# Mutational analysis of a nanobody designed against CutA

The target is the periplasmic divalent cation tolerance protein CutA from Colwellia: MTSLYYIALTTCPNIEVATSIAQGAVKQQLTACVNIIPNIHSVYQWQGEIETDNELLLVMKTEQQTLKTLELFIMQQHPYETPEFICMNIESGAQAYLDWITNSLKK

The starting nanobody is: QVQLQESGGGLVQAGGSLRLSCAVSGITISTVGMYWYRQAPGKQRELVAIIFKSGSAWYADSAKGRFTISRDNTKNTVYLQMDNLKPEDTAVYYCNAHRTPRKYWGQGTQVTVSS

Structure prediction before any mutation:
């Protein structure tokens, strides 16, 4: 049985955007907590060449029923044309922490 | 093909004003955030201002109250109005946008503020 809890990931170009998105998502109760991981290197191919860019990774803790609303928030607020939004199920966690996630989200 | 072209830089005395422009092609500026960065000689490039898709703005502490970012969606052009300029504002100013997966930069426009 998969849990109701999810991690959602997005990347941001700078701390100013990352902070704006994280604070907005928490304020709107779309995520209980956002970890902002600075100084990630994003490696991708563009026109046959390997390119690298510096970004920040946002790790958002939420639950299944909130994911679609969180996705819409990211698509509207994020400055990228096609922002990353990918999700992973939290298979298990300390129950008190998982309960805290639920209690932090819009009902 | 994405192109960003800055203009409006120049030499100005302290206390003066300049308006920078960034003409954009290949990206519809209302669909992305747009950024102004600057780089002084021997320094790292630093973020000055953001205009978000909504039209709201963010400013670095060094720019608050003196600089205004704006855009004209019909001309697909972003602006940076710089008032009360100081010698420490001397830098090459770049506009920047992101269209997944790549960041795009203009060639920059030089701003020189004399005391």
């Amino acid at each position: 049985m998969t849990s109701l809890y999810y991690i959602a990931l997005t990347t941001c170009p700078n701390i100013e955007v990352a902070t704006s998105i994280a604070q907005g998502a928490v304020k709107q109760q779309l995520t209980a907590c956002v970890n902002i991981i600075p100084n990630i290197h994003s490696v991708y191919q563009w026109q046959g060449e390997i390119e690298t860019d510096n970004e920040l990774l946002l790790v958002m803790k939420t639950e299944q029923q909130t994911l679609k609303t969180l996705e819409l928030f990211i698509m509207q607020q994020h400055p990228y044309e096609t922002p990353e939004f990918i999700c992973m199920n939290i298979e298990s966690g300390a129950q008190a922490y998982l309960d805290w996630i639920t209690n932090s989200l819009k009902k | 093909q994405v192109q960003l072209q800055e203009s409006g830089g120049g030499l100005v005395q302290a206390g003066g004003s300049l308006r920078l422009s960034c003409a954009v092609s290949g990206i519809t500026i209302s669909t992305v955030g747009m950024y102004w960065y600057r780089q002084a000689p021997g320094k790292q490039r630093e973020l000055v201002a953001i205009i978000f898709k909504s039209g709201s703005a963010w400013y670095a502490d060094s720019a608050k109250g003196r600089f205004t970012i704006s855009r004209d969606n019909t001309k697909n052009t972003v602006y940076l109005q710089m008032d009360n300029l100081k010698p420490e504002d001397t830098a090459v100013y770049y506009c920047n946008a992101h269209r997944t997966p790549r960041k795009y930069w203009g060639q920059g426009t030089q701003v020189t503020v004399s005391s």

The site on CutA spans helical residues, including Glu16 and Met75 to Gln77, a loop bearing Pro79, Tyr80 and Glu81, and strands that place aromatic Tyr44 and Trp46 near acidic Glu51, Asp53 and Glu55. Numbering runs sequentially along each chain, following no antibody scheme. Mutated residues belong to the nanobody, and the partners they touch belong to CutA. All structures and binding effects are computed and would need confirmation by experiment.

## 1. Position 100

The first trial puts arginine in place of Thr100, a CDR3 residue hydrogen-bonded to the backbone of Thr82. Predicted binding is reduced. No reliable pose emerges, so loss of that bond is only a possible cause.

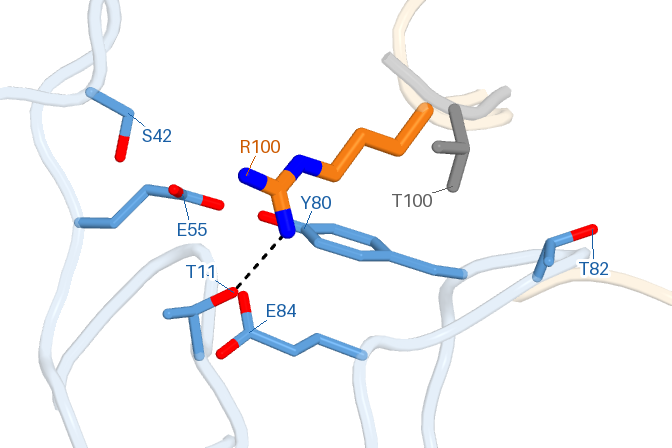
Arginine (orange) in place of Thr100 (gray), with CutA residues including Glu55, Tyr80 and Thr82 in blue. In every panel, a dashed line is a polar contact in that particular model; some don't hold up in repeat predictions, and the text doesn't count them.

## 2. Position 31

In CDR1, arginine goes in place of Thr31, which grazes Tyr80 and Glu81. Predicted binding is essentially unchanged. Arginine remains equally peripheral, and the starting sequence stays the working design.

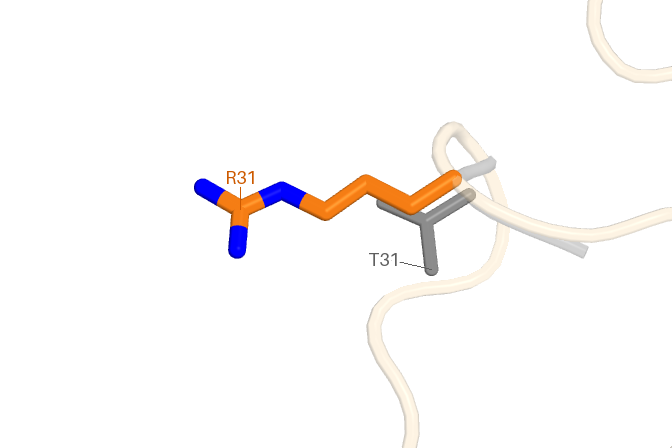
Arginine in place of Thr31, with no CutA residue near enough to draw.

## 3. Positions 35, 101 and 104

This trial combines lysine in place of Tyr35, leucine in place of Pro101 and phenylalanine in place of Tyr104. Tyr35 rests against Pro13 and Pro79, Pro101 lies on Tyr44 and Trp46, and Tyr104 brushes Trp46. Predicted binding is greatly reduced. The pose is uncertain, but two nonpolar contact patches may have been disturbed.

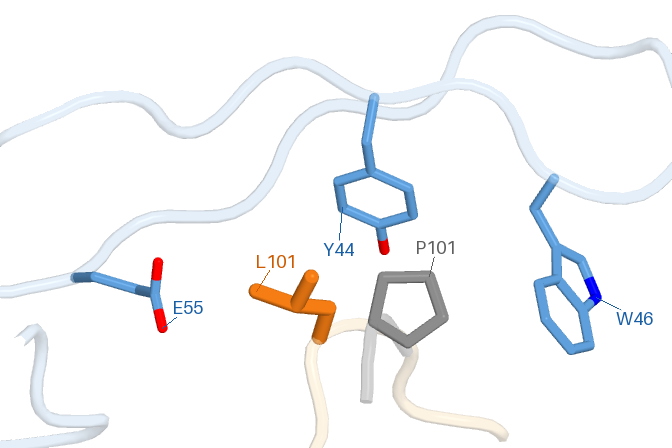
Leucine in place of Pro101, overlaid on the earlier pose beside CutA Tyr44 and Trp46.

## 4. Positions 32, 50 and 100

Isoleucine stands in place of Val32, arginine in place of Ile50 and glutamine in place of Thr100. The original residues respectively contact Glu81, skim the Glu16 region and bond to Thr82. The result is sharply reduced predicted binding, with no dependable pose to single out a cause.

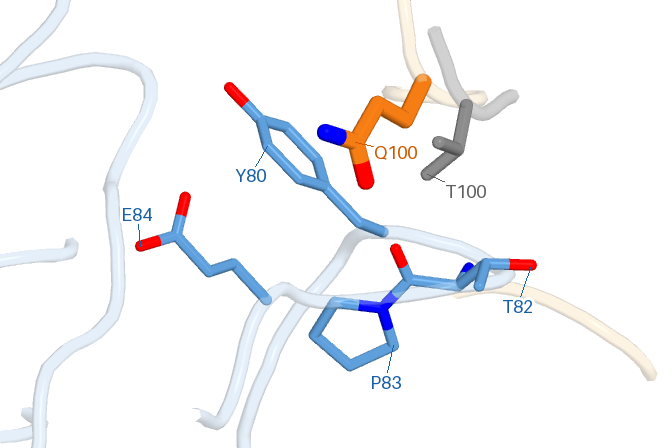
Glutamine in place of Thr100, near CutA Tyr80 and Thr82.

## 5. Position 98

Glutamate is tried in place of His98, which leans on Tyr80. This reduces predicted binding. The modelled placement is too uncertain to explain why.

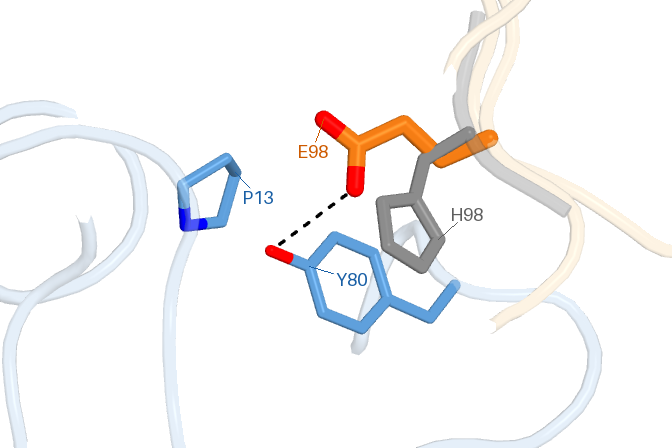
Glutamate in place of His98, beside CutA Pro13 and Tyr80.

## 6. Positions 52, 100 and 101

Methionine in place of Phe52 accompanies leucine in place of Thr100 and tyrosine in place of Pro101. Phe52 lightly touches Val17, Ser20 and Gln77, while the CDR3 pair engages Thr82, Tyr44 and Trp46. Predicted binding is strongly reduced. No trustworthy pose results, though added bulk in CDR3 could contribute.

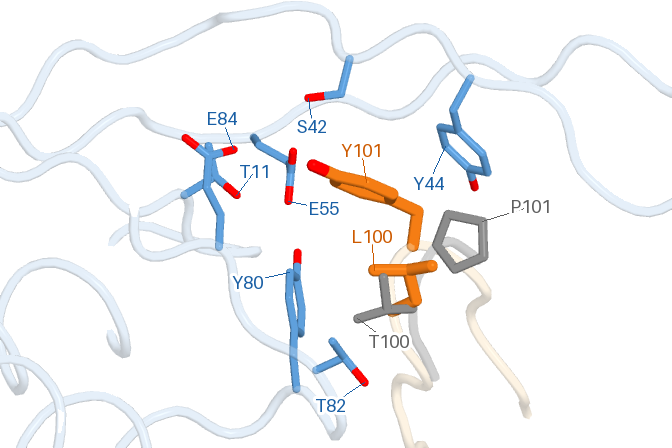
Leucine and tyrosine in place of Thr100 and Pro101, near CutA Tyr44 and Thr82.

## 7. Positions 31, 54 and 100

Arginine returns in place of both Thr31 and Thr100, now with asparagine in place of Ser54. Thr31 lies near Glu81, Thr100 bonds to Thr82, and Ser54 in CDR2 has no stable partner. Predicted binding is improved, and all three mutations enter the working design.

Arg31 meets Glu81. Asn54 rests on Gln76, pairs with it backbone to backbone and hydrogen-bonds to Gln77. Arg100 lies against Tyr44 and Tyr80 and forms a salt bridge with Glu55, although nanobody Tyr35 loses its packing. Since neither arginine helps alone, Asn54 may support a pose that suits Arg100, but its contribution is not isolated.

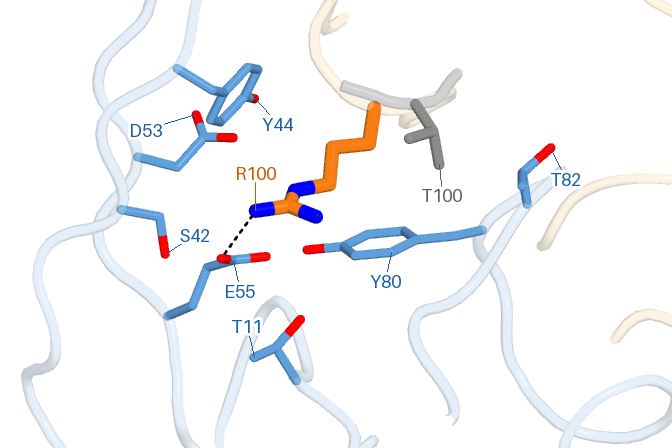
Arginine in place of Thr100, among CutA Tyr44, Glu55 and Tyr80.

## 8. Position 102

Tyrosine goes in place of Arg102, which covers Trp46 and forms a salt bridge with Glu51. A large reduction in predicted binding follows. The pose is unresolved, but the missing positive charge is a plausible reason.

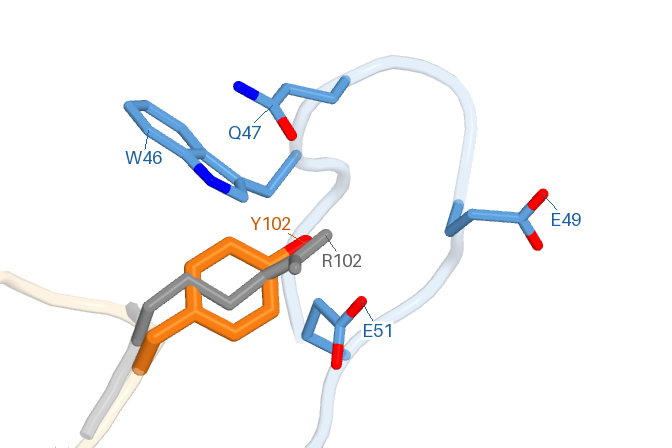
Tyrosine in place of Arg102, beside CutA Trp46 and Glu51.

## 9. Position 56

This trial sets glycine in place of Ser56, which just reaches Gln77. Predicted binding is reduced. Glycine finds no lasting contact, and nanobody Asn54 loses its backbone bond to Gln76, perhaps because CDR2 becomes more flexible.

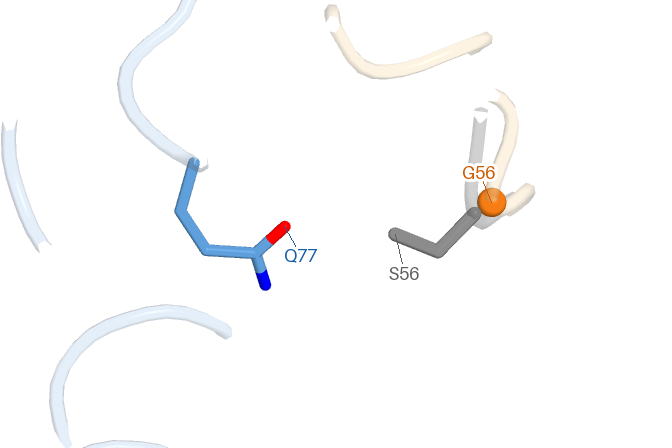
Glycine in place of Ser56, near CutA Gln77.

## 10. Position 33

Arginine is introduced in place of Gly33, whose backbone hydrogen-bonds to that of Pro79. Predicted binding is severely reduced. The variant cannot be placed reliably, and so close an approach probably leaves no room for a long side chain.

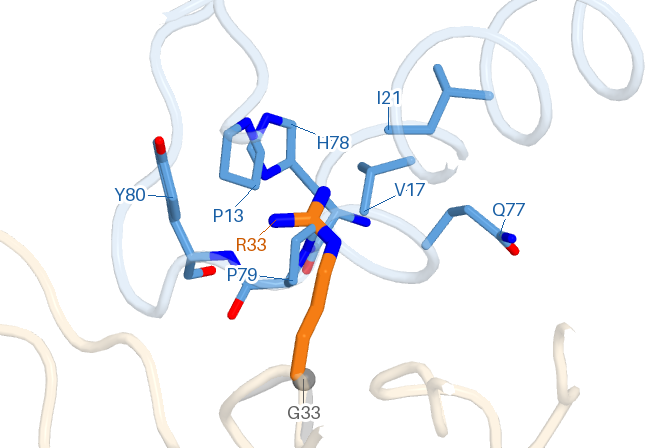
Arginine in place of Gly33, overlaid on the earlier pose near CutA His78 and Pro79.

## 11. Position 101

Tyrosine is tested alone in place of Pro101, which now contacts Tyr44, Trp46 and Glu51. The mutation reduces predicted binding. Tyrosine keeps Tyr44, adding a backbone hydrogen bond, but trades Trp46 and Glu51 for Glu55 and Tyr80. Nanobody Arg100 loses its packing against Tyr44, suggesting that the two neighbours compete for space.

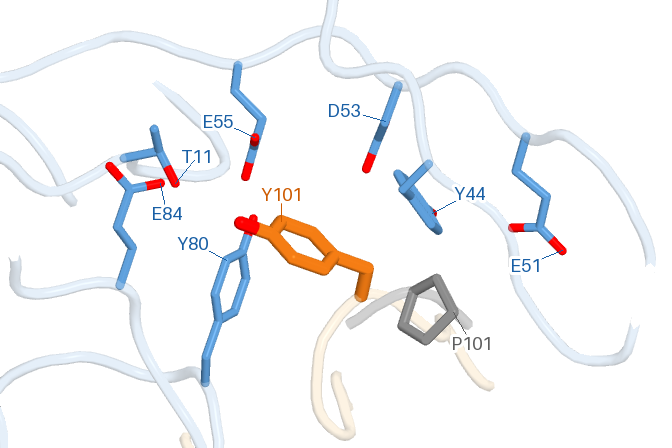
Tyrosine in place of Pro101, among CutA Tyr44, Glu55 and Tyr80.

## 12. Positions 98, 100 and 101

Glutamate in place of His98 joins threonine in place of Arg100 and glycine in place of Pro101. His98 contacts Pro13 and Tyr80, and the other two engage the aromatic and acidic strands. Together they leave predicted binding greatly reduced. Without a credible pose, loss of the Glu55 salt bridge and of proline's rigidity remain conjectural causes.

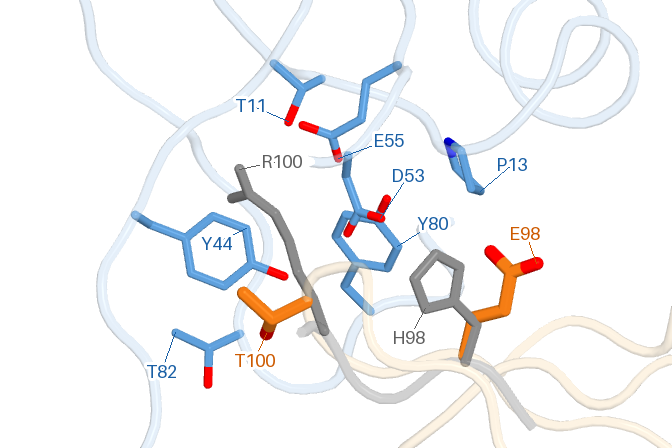
Glutamate and threonine in place of His98 and Arg100, near CutA Pro13, Glu55 and Tyr80.

## 13. Position 32

Isoleucine is tested alone in place of Val32, which now only grazes Pro79 and Glu81. Predicted binding is greatly improved, and the working design adopts Ile32. It packs against Glu81, its extra carbon probably filling a small gap. The same mutation appears in trial 4, where its companions or the different background may have hidden its value.

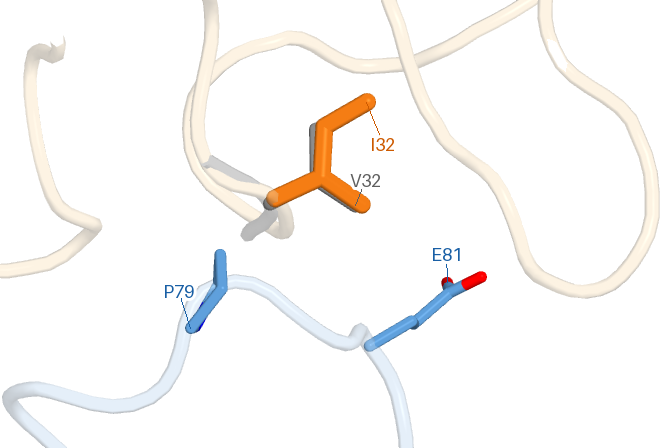
Isoleucine in place of Val32, beside CutA Pro79 and Glu81.

## 14. Positions 56, 101 and 102

Glutamine goes in place of Ser56, tyrosine in place of Pro101 and valine in place of Arg102. Ser56 skims Gln77, Pro101 touches Tyr44, and both CDR3 residues engage Trp46 and Glu51. Predicted binding is sharply reduced. Gln56 stays marginal, Tyr101 shifts toward Ser42 and Glu55, and Val102 retains Trp46 without the Glu51 salt bridge. Trials 8 and 11 make the CDR3 mutations the likelier causes.

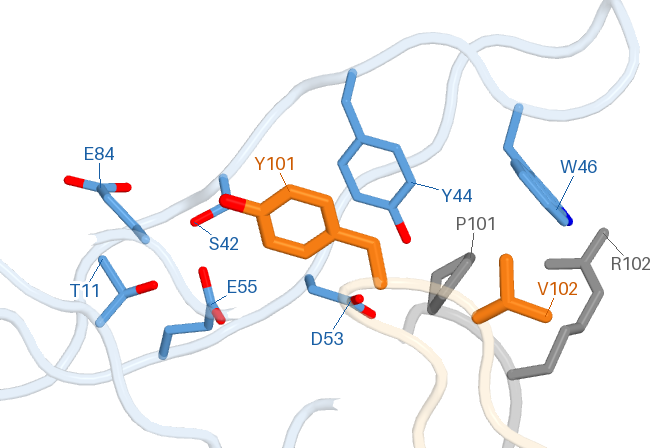
Tyrosine and valine in place of Pro101 and Arg102, near CutA Tyr44, Trp46 and Glu55.

## 15. Position 100

Glycine stands in place of Arg100, the partner of Tyr44, Tyr80 and Glu55. The outcome is much reduced predicted binding. Glycine scarcely reaches Tyr80 and Thr82, and nanobody Asn54 loses its hold on Gln76. Arginine thus appears to steady the wider interface while supplying charge and packing.

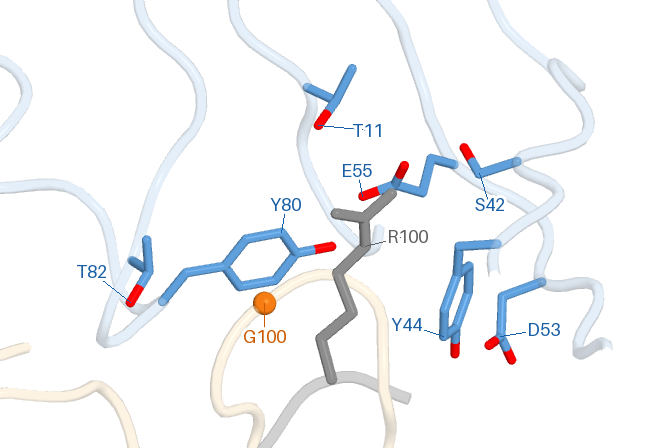
Glycine in place of Arg100, with CutA Tyr44, Glu55 and Tyr80.

## 16. Position 98

Glutamate is again put in place of His98, which still rests on Tyr80. Predicted binding is improved, so Glu98 joins the working design. It only brushes Pro13 and Tyr80, while nanobody Lys53 gains contact with Gln76 and Asn54 loses its hydrogen bond to Gln77. These contacts do not explain the gain, but the contrast with trial 5 suggests a dependence on the mutations adopted since.

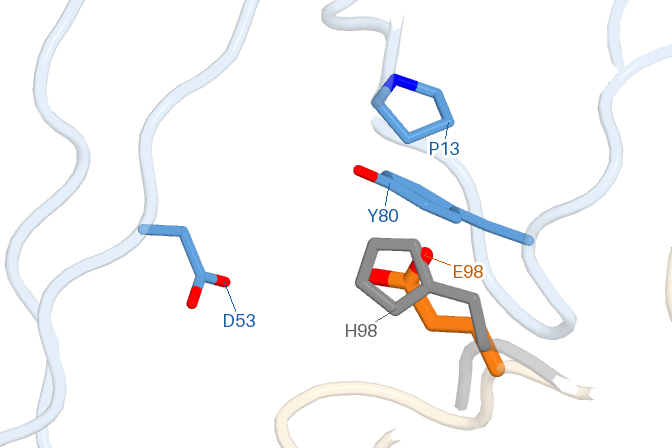
Glutamate in place of His98, with CutA Pro13, Asp53 and Tyr80.

## 17. Position 102

Leucine is tried in place of Arg102, which engages Trp46 and Glu51. This strongly reduces predicted binding. Leucine hardly meets Trp46 and, like tyrosine and valine, cannot form the salt bridge, supporting a need for positive charge here.

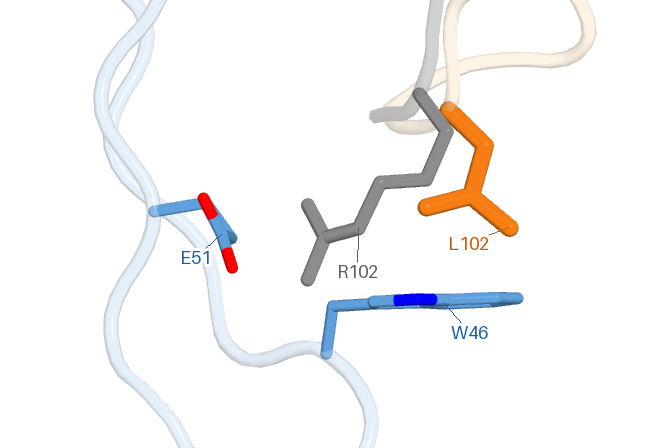
Leucine in place of Arg102, beside CutA Trp46 and Glu51.

## 18. Positions 33, 35 and 99

Asparagine in place of Gly33 comes with leucine in place of Tyr35 and aspartate in place of Arg99. Gly33 bonds to Pro79, Tyr35 lies loosely by Pro13 and Pro79, and Arg99 grazes Glu81. Predicted binding is greatly reduced. No firm pose is obtained, but crowding at Pro79 and repulsion from Glu81 are both possible.

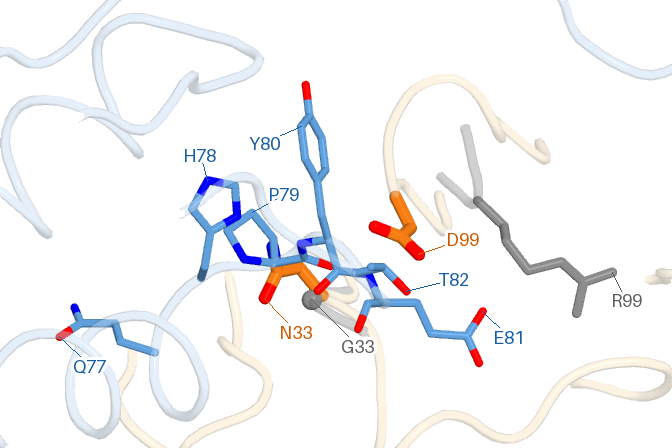
Asparagine and aspartate in place of Gly33 and Arg99, overlaid on the earlier pose near CutA Pro79 and Glu81.

## The resulting design and what CutA favors

The best design comes from trial 16 and carries Arg31, Ile32, Asn54, Glu98 and Arg100. Its interface is modelled with confidence, and predicted binding is greatly improved over the start.

Its sequence is: QVQLQESGGGLVQAGGSLRLSCAVSGITISRIGMYWYRQAPGKQRELVAIIFKNGSAWYADSAKGRFTISRDNTKNTVYLQMDNLKPEDTAVYYCNAERRPRKYWGQGTQVTVSS

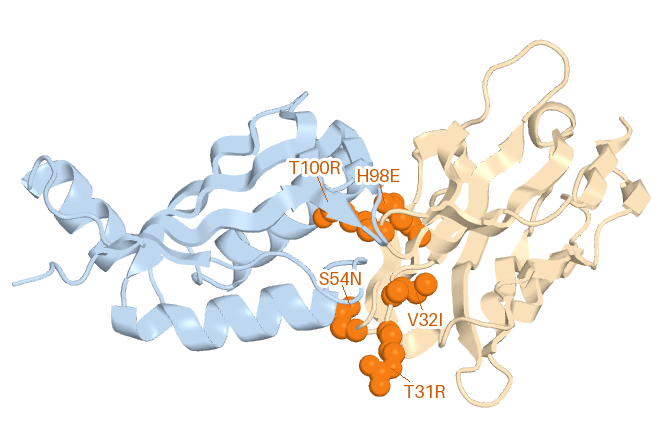
The final complex, with CutA pale blue, the nanobody pale orange and the mutated side chains as orange spheres.

Against CutA's strands, the predictions favor long, positive side chains flanking a compact proline. Nanobody Arg100 lies on Tyr44 and Tyr80 and pairs with Asp53 and Glu55, Pro101 fits against Tyr44 and Trp46, and Arg102 covers Trp46 while pairing with Glu51.

Along CutA's loop and helices, they favor close packing and backbone hydrogen bonds. Nanobody Ile32 supplies modest nonpolar bulk against Glu81, Gly33 bonds to Pro79, Lys53 to the backbones of Met75, His78 and Tyr80, and Asn54 to Gln76. The nanobody's hydrophobic Leu47, Phe52 and Trp58 cover the helical surface.

The predictions disfavor uncharged replacements for either CDR3 arginine in this design, bulk at positions 33 and 101, and glycine at position 56. Their preference for Arg100 and Glu98 is conditional, since each reduces predicted binding when introduced alone into the starting nanobody.